Target, a PBP domain-containing protein from Candidatus Nitrotoga fabula (possibly one domain of it): MRYWLAIIVSFIVGWAQAGEVPLAVVVAQGFDGKPPTVRELALIFKRKMLYWENGNRIYPVNLSLDSAWRRDFSLSVLKSLPDAQTQYWNNLYYHGISPPHVLLSEEAVLRFVSETKGAIGYVSACAADNRVKVIFWIERSGVMSSVKPEFTCPS

Starting design, a 93-residue minibinder: EEEEEFDLDTPEGRREFLRIHENFLDDLEFNLLASNYIDDPATKRELRQRSLQKAREIRRILERRASDGELYNDPELRKLYRRARELERQLEQ

A model of the two together, with the target as the first chain:
């Protein structure tokens, strides 16, 4: 009898926690404000906080609904999935406030954030580069930290 | 449309009118800015067209809510009108 399934299962369980790539929350390198708190990050992406303390407008952007990074961000920061937010956004739309714009690639997020005063977004920590400043890391577990965790980028 | 209209003759009605229309114009400015980072041409075009329609709607509301003298003599309404016209012009390009 051939029982090769047991070997595959054993490798999956032991490794998922230590090596997973976190999400990086990013702002422009020239960002001169105080980084938001974790609670303020939620208010920013709910469009409840519309201005930085220096008076600049906040321009939050999302990744696509098809992105696992979008789902991880929404669960970690907003404590809900995007589908559960429809009524919230419909109400804000009547008051002249749309959801954060969806950008379809991490490169588009990096370009927008690096080039737009007051912008904030998120990408895979492996996609982040020197055009942006990482203010938070969000691990797959949902743990948020200003200290860069250990992770390995796939090749 | 809905009779939930602003009473510009009261301070409360005027403040709420200004607040809501400033929000719409701020949102349209965000749309214009973000549209430069949308790579899909159809999605970019749809966002700009929807934003243009909203800018025109706000311009027409301001024209209906203000006589020539009222629009001219109210600096806050005049500022909103100029913003709406400028956004309309940029979105038409």
């Amino acid at each position: 009898m051939r029982y090769w399934l047991a070997i595959i299962v054993s490798f999956i369980v032991g490794w998922a926690q230590a090596g997973e790539v976190p999400l990086a929350v990013v702002v422009a390198q020239g960002f001169d404000g105080k980084p938001p708190t974790v609670r303020e990050l939620a208010l920013i992406f709910k469009r409840k906080m519309l201005y930085w303390e220096n008076g600049n407008r906040i321009y939050p952007v999302n990744l696509s609904l098809d992105s696992a990074w979008r789902r991880d961000f929404s669960l970690s920061v907003l404590k809900s999935l995007p589908d559960a937010q429809t009524q919230y956004w419909n109400n804000l739309y009547y008051h002249g406030i749309s959801p954060p714009h969806v950008l379809l690639s991490e490169e588009a997020v990096l370009r927008f954030v690096s080039e737009t005063k007051g912008a904030i977004g998120y990408v895979s920590a492996c996609a982040a580069d020197n055009r942006v400043k990482v203010i938070f890391w969000i691990e797959r577990s949902g743990v948020m930290s200003s200290v860069k965790p250990e992770f390995t980028c796939p090749s | 449309e809905e009779e939930e209209e602003f009473d510009l003759d009261t301070p409360e009605g005027r403040r709420e009118f200004l607040r809501i229309h400033e929000n719409f114009l701020d949102d349209l400015e965000f749309n214009l800015l973000a549209s430069n980072y949308i790579d899909d041409p159809a999605t970019k075009r749809e966002l700009r067209q929807r934003s243009l329609q909203k800018a025109r709607e706000i311009r027409r509301i301001l024209e209906r809510r203000a006589s020539d003298g009222e629009l001219y003599n109210d600096p806050e309404l005049r500022k909103l009108y100029r913003r709406a016209r400028e956004l309309e012009r940029q979105l038409e390009q």

The site on the target combines strand residues Y59 to V61, a helix bearing R111, F112 and E115, and loops carrying R47, Y51, R57, G96 to S98 and H101. The binder meets it mainly with its first helix. All structures and binding effects here are model predictions, so experiments could tell a different story.

Every swap is in the binder, and each trial is compared with the parent, the best design so far.

## Trial 1: Position 26

Q: What does D26I do?

A: Predicted binding is reduced. In helix 1, D26 hydrogen-bonds to target Y51 and forms a salt bridge with target R57. Isoleucine can do neither and only grazes them, which likely explains the loss.

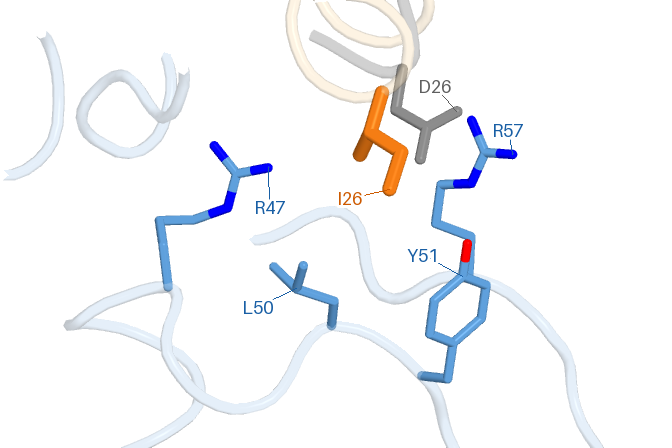
D26I beside target R47, Y51 and R57, with the old side chain gray, the new one orange and target residues blue. The close-ups each come from a single predicted structure, whose polar contacts are dashed; the text goes by what most predictions agree on, which may be fewer bonds.

## Trial 2: Along helix 1

Q: How does F30S+N31Y+N36V fare?

A: Predicted affinity is far lower, and the model cannot place the binder reliably. The parent's F30 nestles among target R47, Y59, P60, V61, H101 and F112, while N31 hydrogen-bonds to that histidine. Tiny serine would leave the ring's space empty, a plausible cause, though the other swaps may contribute.

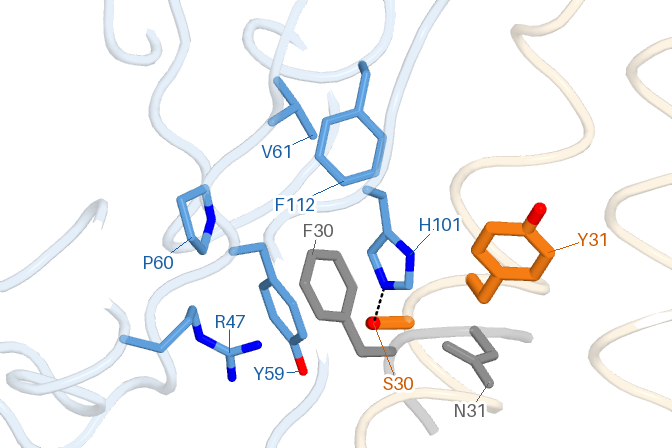
F30S and N31Y with target R47, Y59, H101 and F112.

## Trial 3: Position 34

Q: What comes of A34V?

A: Predicted binding is improved. Alanine rests against target H101, while valine also reaches target F112. Its extra methyl groups probably fill spare room between those rings. This design becomes the parent.

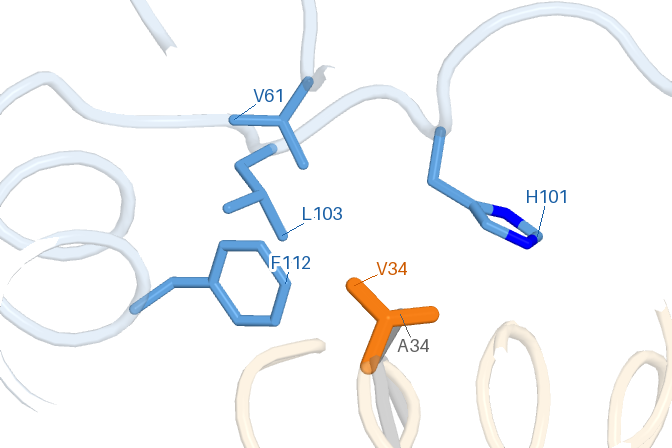
A34V with target V61, H101, L103 and F112.

## Trial 4: Two glutamines and a tryptophan

Q: What about D26Q+D27Q+R50W?

A: The set is computed to be strongly unfavorable. Q26 keeps the hydrogen bond to target Y51 but loses the salt bridge to target R57. Q27 still bonds to the backbone of target S98, trading that serine's side chain for target R47 and H101. Position 50, in helix 2, stays off the interface. Removing negative charge near target arginines may outweigh the new bonds, but no swap is isolated.

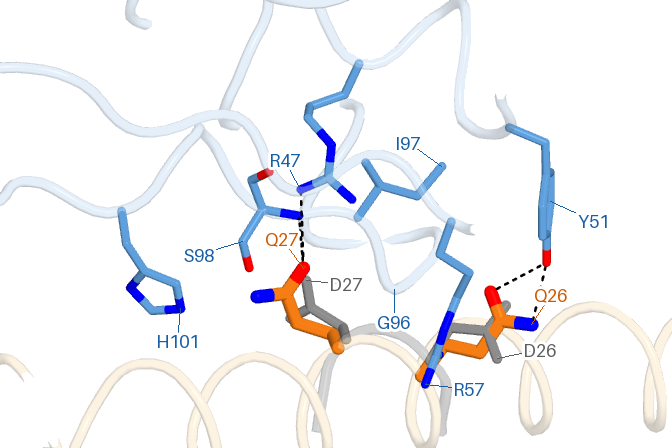
D26Q and D27Q with target R47, Y51, R57, S98 and H101.

## Trial 5: Late helix 1

Q: Where does E29N+N36P+Y37F lead?

A: Predicted affinity is higher. F37 keeps the tyrosine's packing against target R111, F112 and E115, without its hydrogen bond to E115. N29 gives up a salt bridge to target R57, and P36, like the asparagine before it, only brushes target R111.

Binder R83 also no longer sits near target R57, perhaps easing repulsion between positive charges. The contacts do not settle which swap helps, and all three pass into the new parent.

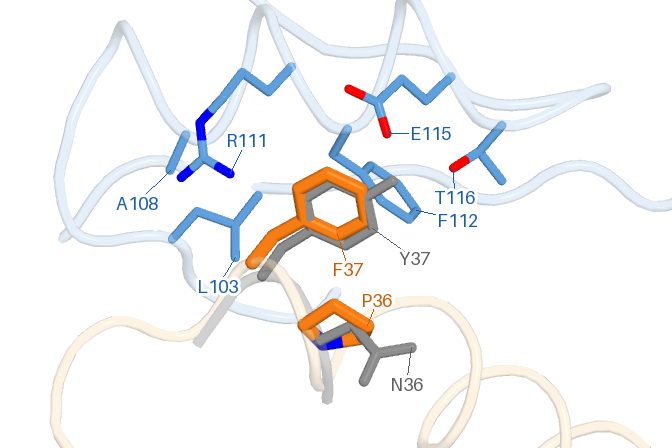
Y37F and N36P with target R111, F112 and E115.

## Trial 6: Three scattered sites

Q: Does E2L+L33I+T43E shift anything?

A: Predicted binding is essentially unchanged. I33 retains leucine's contact with target Y59 and adds target F112, so a similar hydrophobic side chain seems acceptable. Position 2 stays clear of the target, and E43 in helix 2 just skims target V102 and L104. The parent stays.

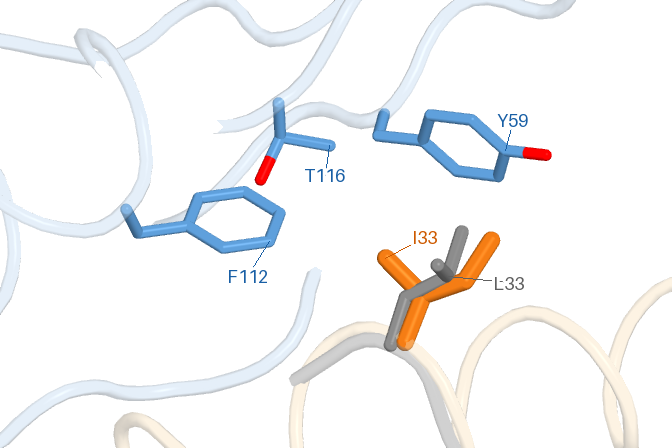
L33I with target Y59, F112 and T116.

## Trial 7: Methionines and a proline

Q: How does F30M+N31P+F37M turn out?

A: Predicted binding is sharply reduced. M30 loses the ring's contacts with target R47 and P60, while M37 keeps the same partners as F37. P31 drops the hydrogen bond to target H101 and may distort the helix, since proline lacks a backbone NH. Binder F24 gains packing with target Y93 and a backbone bond to target G96, evidently too little to compensate.

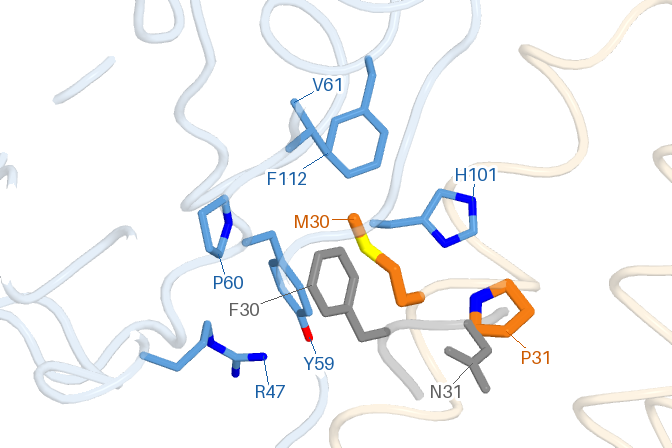
F30M and N31P with target R47, Y59, P60, H101 and F112.

## Trial 8: Position 46

Q: What is the effect of E46A?

A: Predicted affinity stays about level. Neither side chain at this helix 2 position holds a contact with the target. Binder F30 picks up target V61 without apparent benefit, and the swap is left behind.

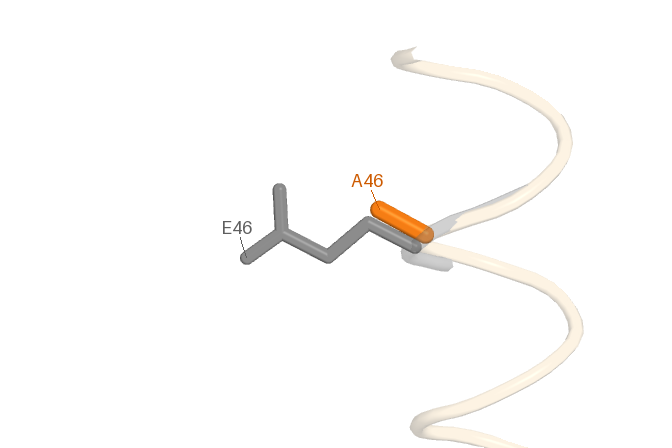
E46A, with no target residue close enough to draw.

## Trial 9: Positions 27, 30 and 37

Q: What happens with D27W+F30L+F37V?

A: Predicted affinity falls steeply, and no trustworthy complex emerges. Bulky tryptophan replaces the aspartate that bonds to target S98, while both phenylalanines touching target F112 shrink. Crowding or lost packing could be responsible.

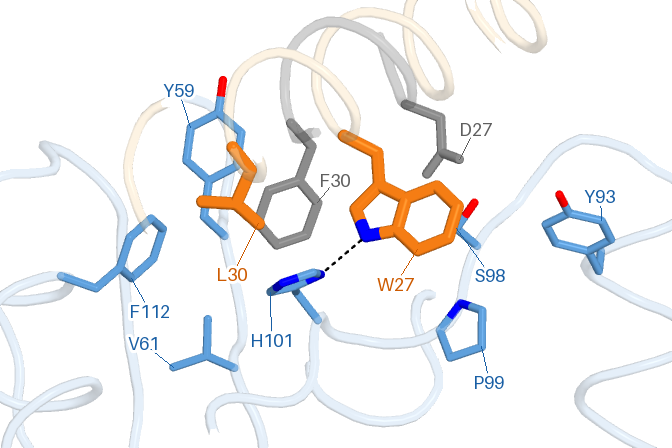
D27W and F30L with target Y59, S98, H101 and F112.

## Trial 10: Three valines

Q: And N23V+F37V+D39V?

A: This is computed to be highly unfavorable, with the binder's placement uncertain. Valine cannot reproduce N23's side-chain hydrogen bond to the backbone of target H95, and it offers less surface than F37. D39, in the loop after helix 1, only skirts target S105 and A108 in the parent, making it a less obvious suspect.

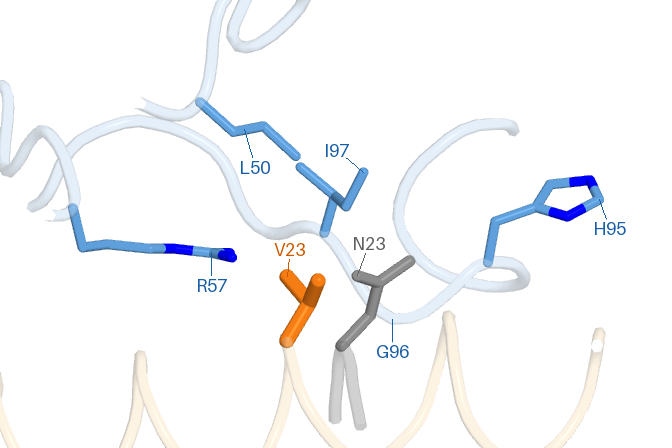
N23V with target H95, G96 and I97, the variant laid onto the parent's pose.

## Trial 11: Position 16

Q: What does E16R change?

A: Predicted binding is about the same. The charge reverses, but this part of helix 1 has no lasting contact with the target either way. The parent is kept.

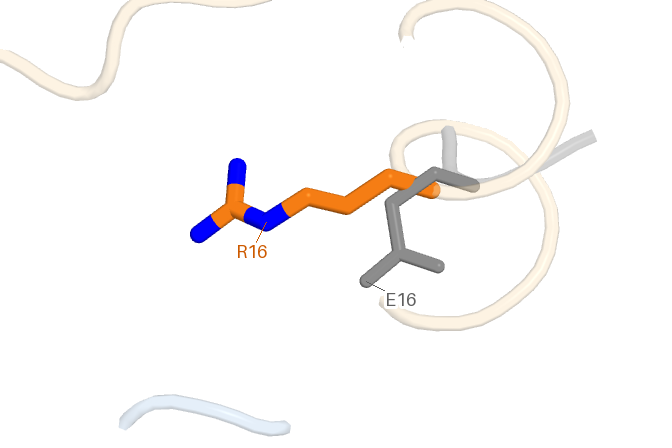
E16R, with no target residue near enough to show.

## Trial 12: Positions 20, 23 and 38

Q: How does I20V+N23Q+I38F compare?

A: Predicted affinity is much lower. The binder shifts on the target, and Q23 loses asparagine's hold on target H95, G96 and I97, merely grazing target H101. V20 and F38 lose the faint contacts their isoleucines made. Glutamine may be too long for the backbone hydrogen bond, though the shift blurs individual effects.

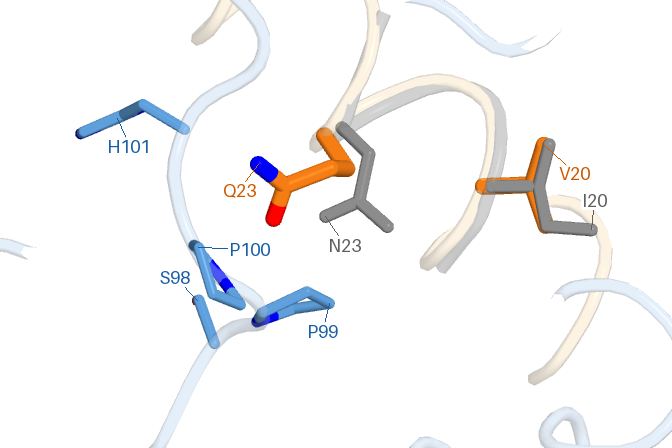
N23Q and I20V with target S98 to H101, the old binder laid onto the new pose.

## Trial 13: Positions 33, 34 and 47

Q: What follows from L33T+V34I+L47A?

A: Predicted binding is reduced. T33 only brushes target Y59, where leucine sat snugly, and A47 in helix 2 no longer reaches target H101. I34 adds target L103, and binder N31 now leans on target H101. The two smaller side chains probably cost more than these additions return.

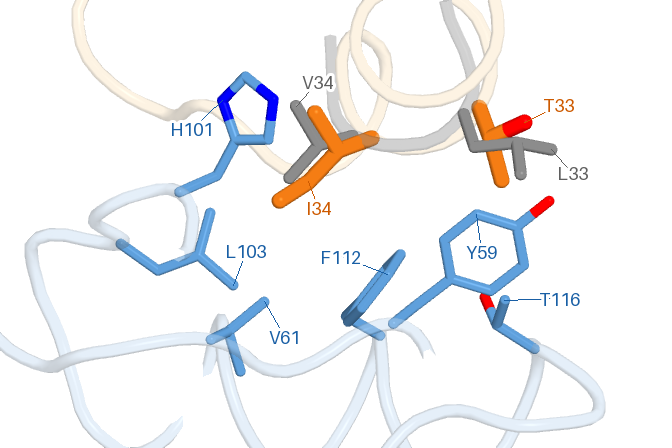
V34I and L33T with target Y59, H101, L103 and F112.

## Trial 14: Position 20

Q: What does I20V do alone?

A: Predicted binding is effectively unchanged, so the parent stands. Valine settles against target H95, where isoleucine lightly touched target Y94 to G96. This suggests that trial 12's loss involves its other swaps.

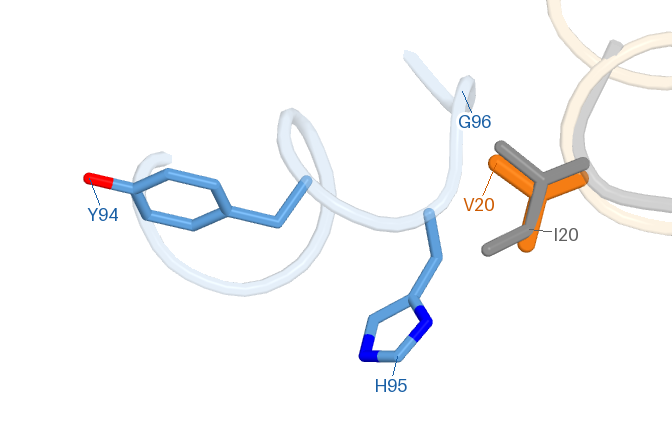
I20V with target Y94, H95 and G96.

## Trial 15: Position 2

Q: How does E2L fare by itself?

A: Predicted affinity hardly moves. Neither residue engages the target from this loop at the start of the chain, consistent with trial 6. The swap is not kept.

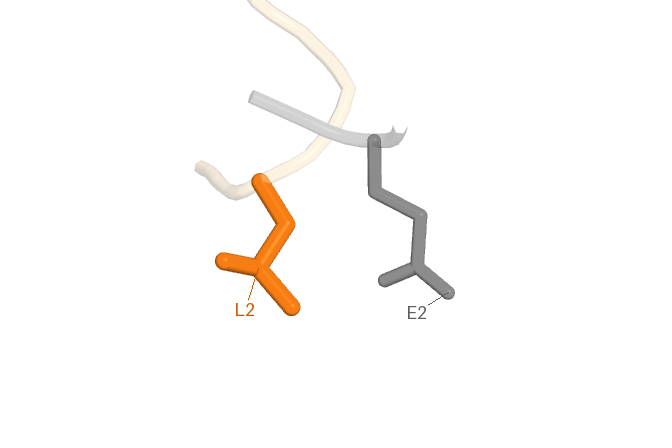
E2L, with the old binder laid onto the new pose and no target residue close enough to draw.

## Trial 16: Positions 24, 27 and 39

Q: What results from F24A+D27N+D39S?

A: The combination is computed to be unfavorable. A24 retains only a trace of the ring's contact with target G96. N27, though shaped like aspartate, loses the hydrogen bonds to target S98, and S39 is out of contact. A looser grip on this target loop is the likely explanation.

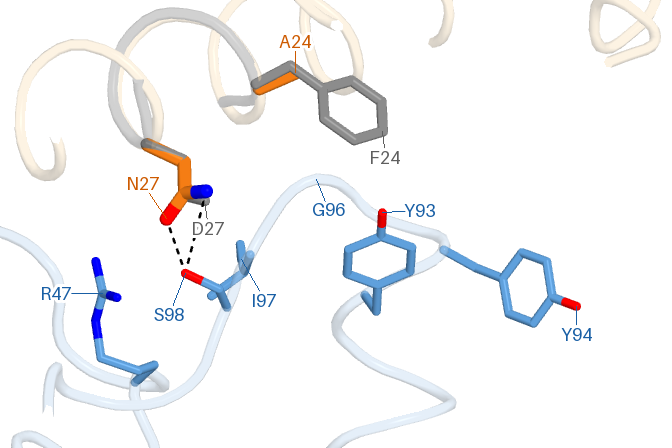
D27N and F24A with target R47, G96 and S98.

## Trial 17: Around position 37

Q: What about V34I+F37W+I38S?

A: Predicted binding is greatly reduced, and the model finds no dependable arrangement. Both side chains growing beside target F112 might overcrowd it, while S38 removes a hydrophobic group near target L103. Without a reliable structure, this remains a guess.

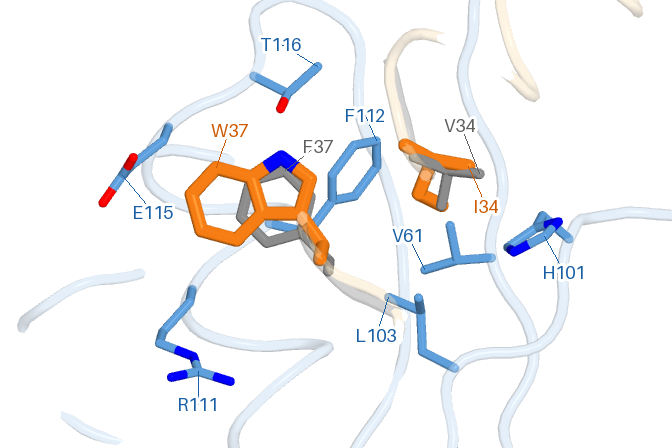
F37W and V34I with target H101, L103, R111, F112 and E115.

## Trial 18: Three hydrophobic exchanges

Q: How does I20V+F24M+L33I do?

A: Predicted affinity is little different. V20 meets target H95, M24 preserves the contact with target G96, and I33 touches target Y59 and F112. Similar hydrophobic groups seem interchangeable here, and the parent remains.

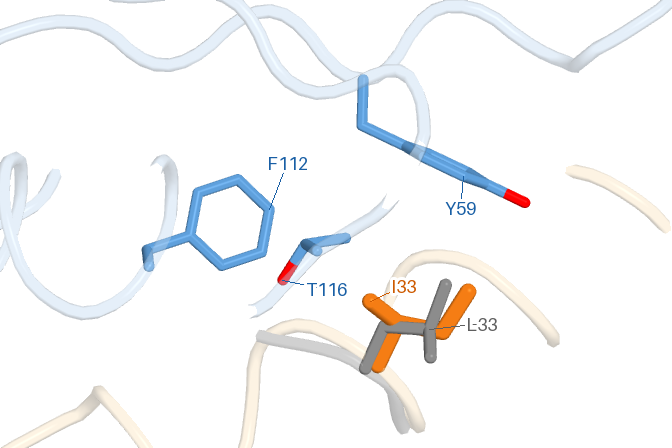
L33I beside target Y59, F112 and T116.

## What the predictions favor

The best design comes from trial 5 and carries E29N+A34V+N36P+Y37F. Its predicted binding is much improved over the start, and its interface is modelled with confidence.

Final design: EEEEEFDLDTPEGRREFLRIHENFLDDLNFNLLVSPFIDDPATKRELRQRSLQKAREIRRILERRASDGELYNDPELRKLYRRARELERQLEQ

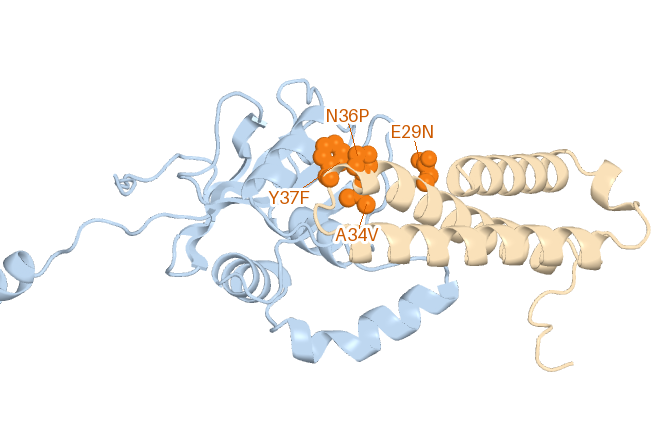
The final complex, with the target pale blue, the binder pale orange and side chains that differ from the start as orange spheres.

The predictions favor a hydrophobic helix face against target Y59, H101 and F112. On the binder, that means phenylalanine at 30 and 37, valine at 34, and leucine or isoleucine at 33, with L47 supporting from helix 2.

Beside this face they favor short polar groups on the binder: D26 for target R57, D27 for target S98, N23 for the backbone of target H95, and N31 for target H101. Binder position 24 accepts phenylalanine or methionine against target G96. Some polar contacts appear dispensable, since the best design lacks those of the original E29 and Y37.

The predictions argue against replacing binder D26 with isoleucine, altering N23 or D27, shrinking F30, or making F37 much smaller or larger. Only the D26 warning rests on a single swap, and the others are inferred from combinations. Swaps at binder positions 2, 16 and 46, away from the target, bring no predicted gain.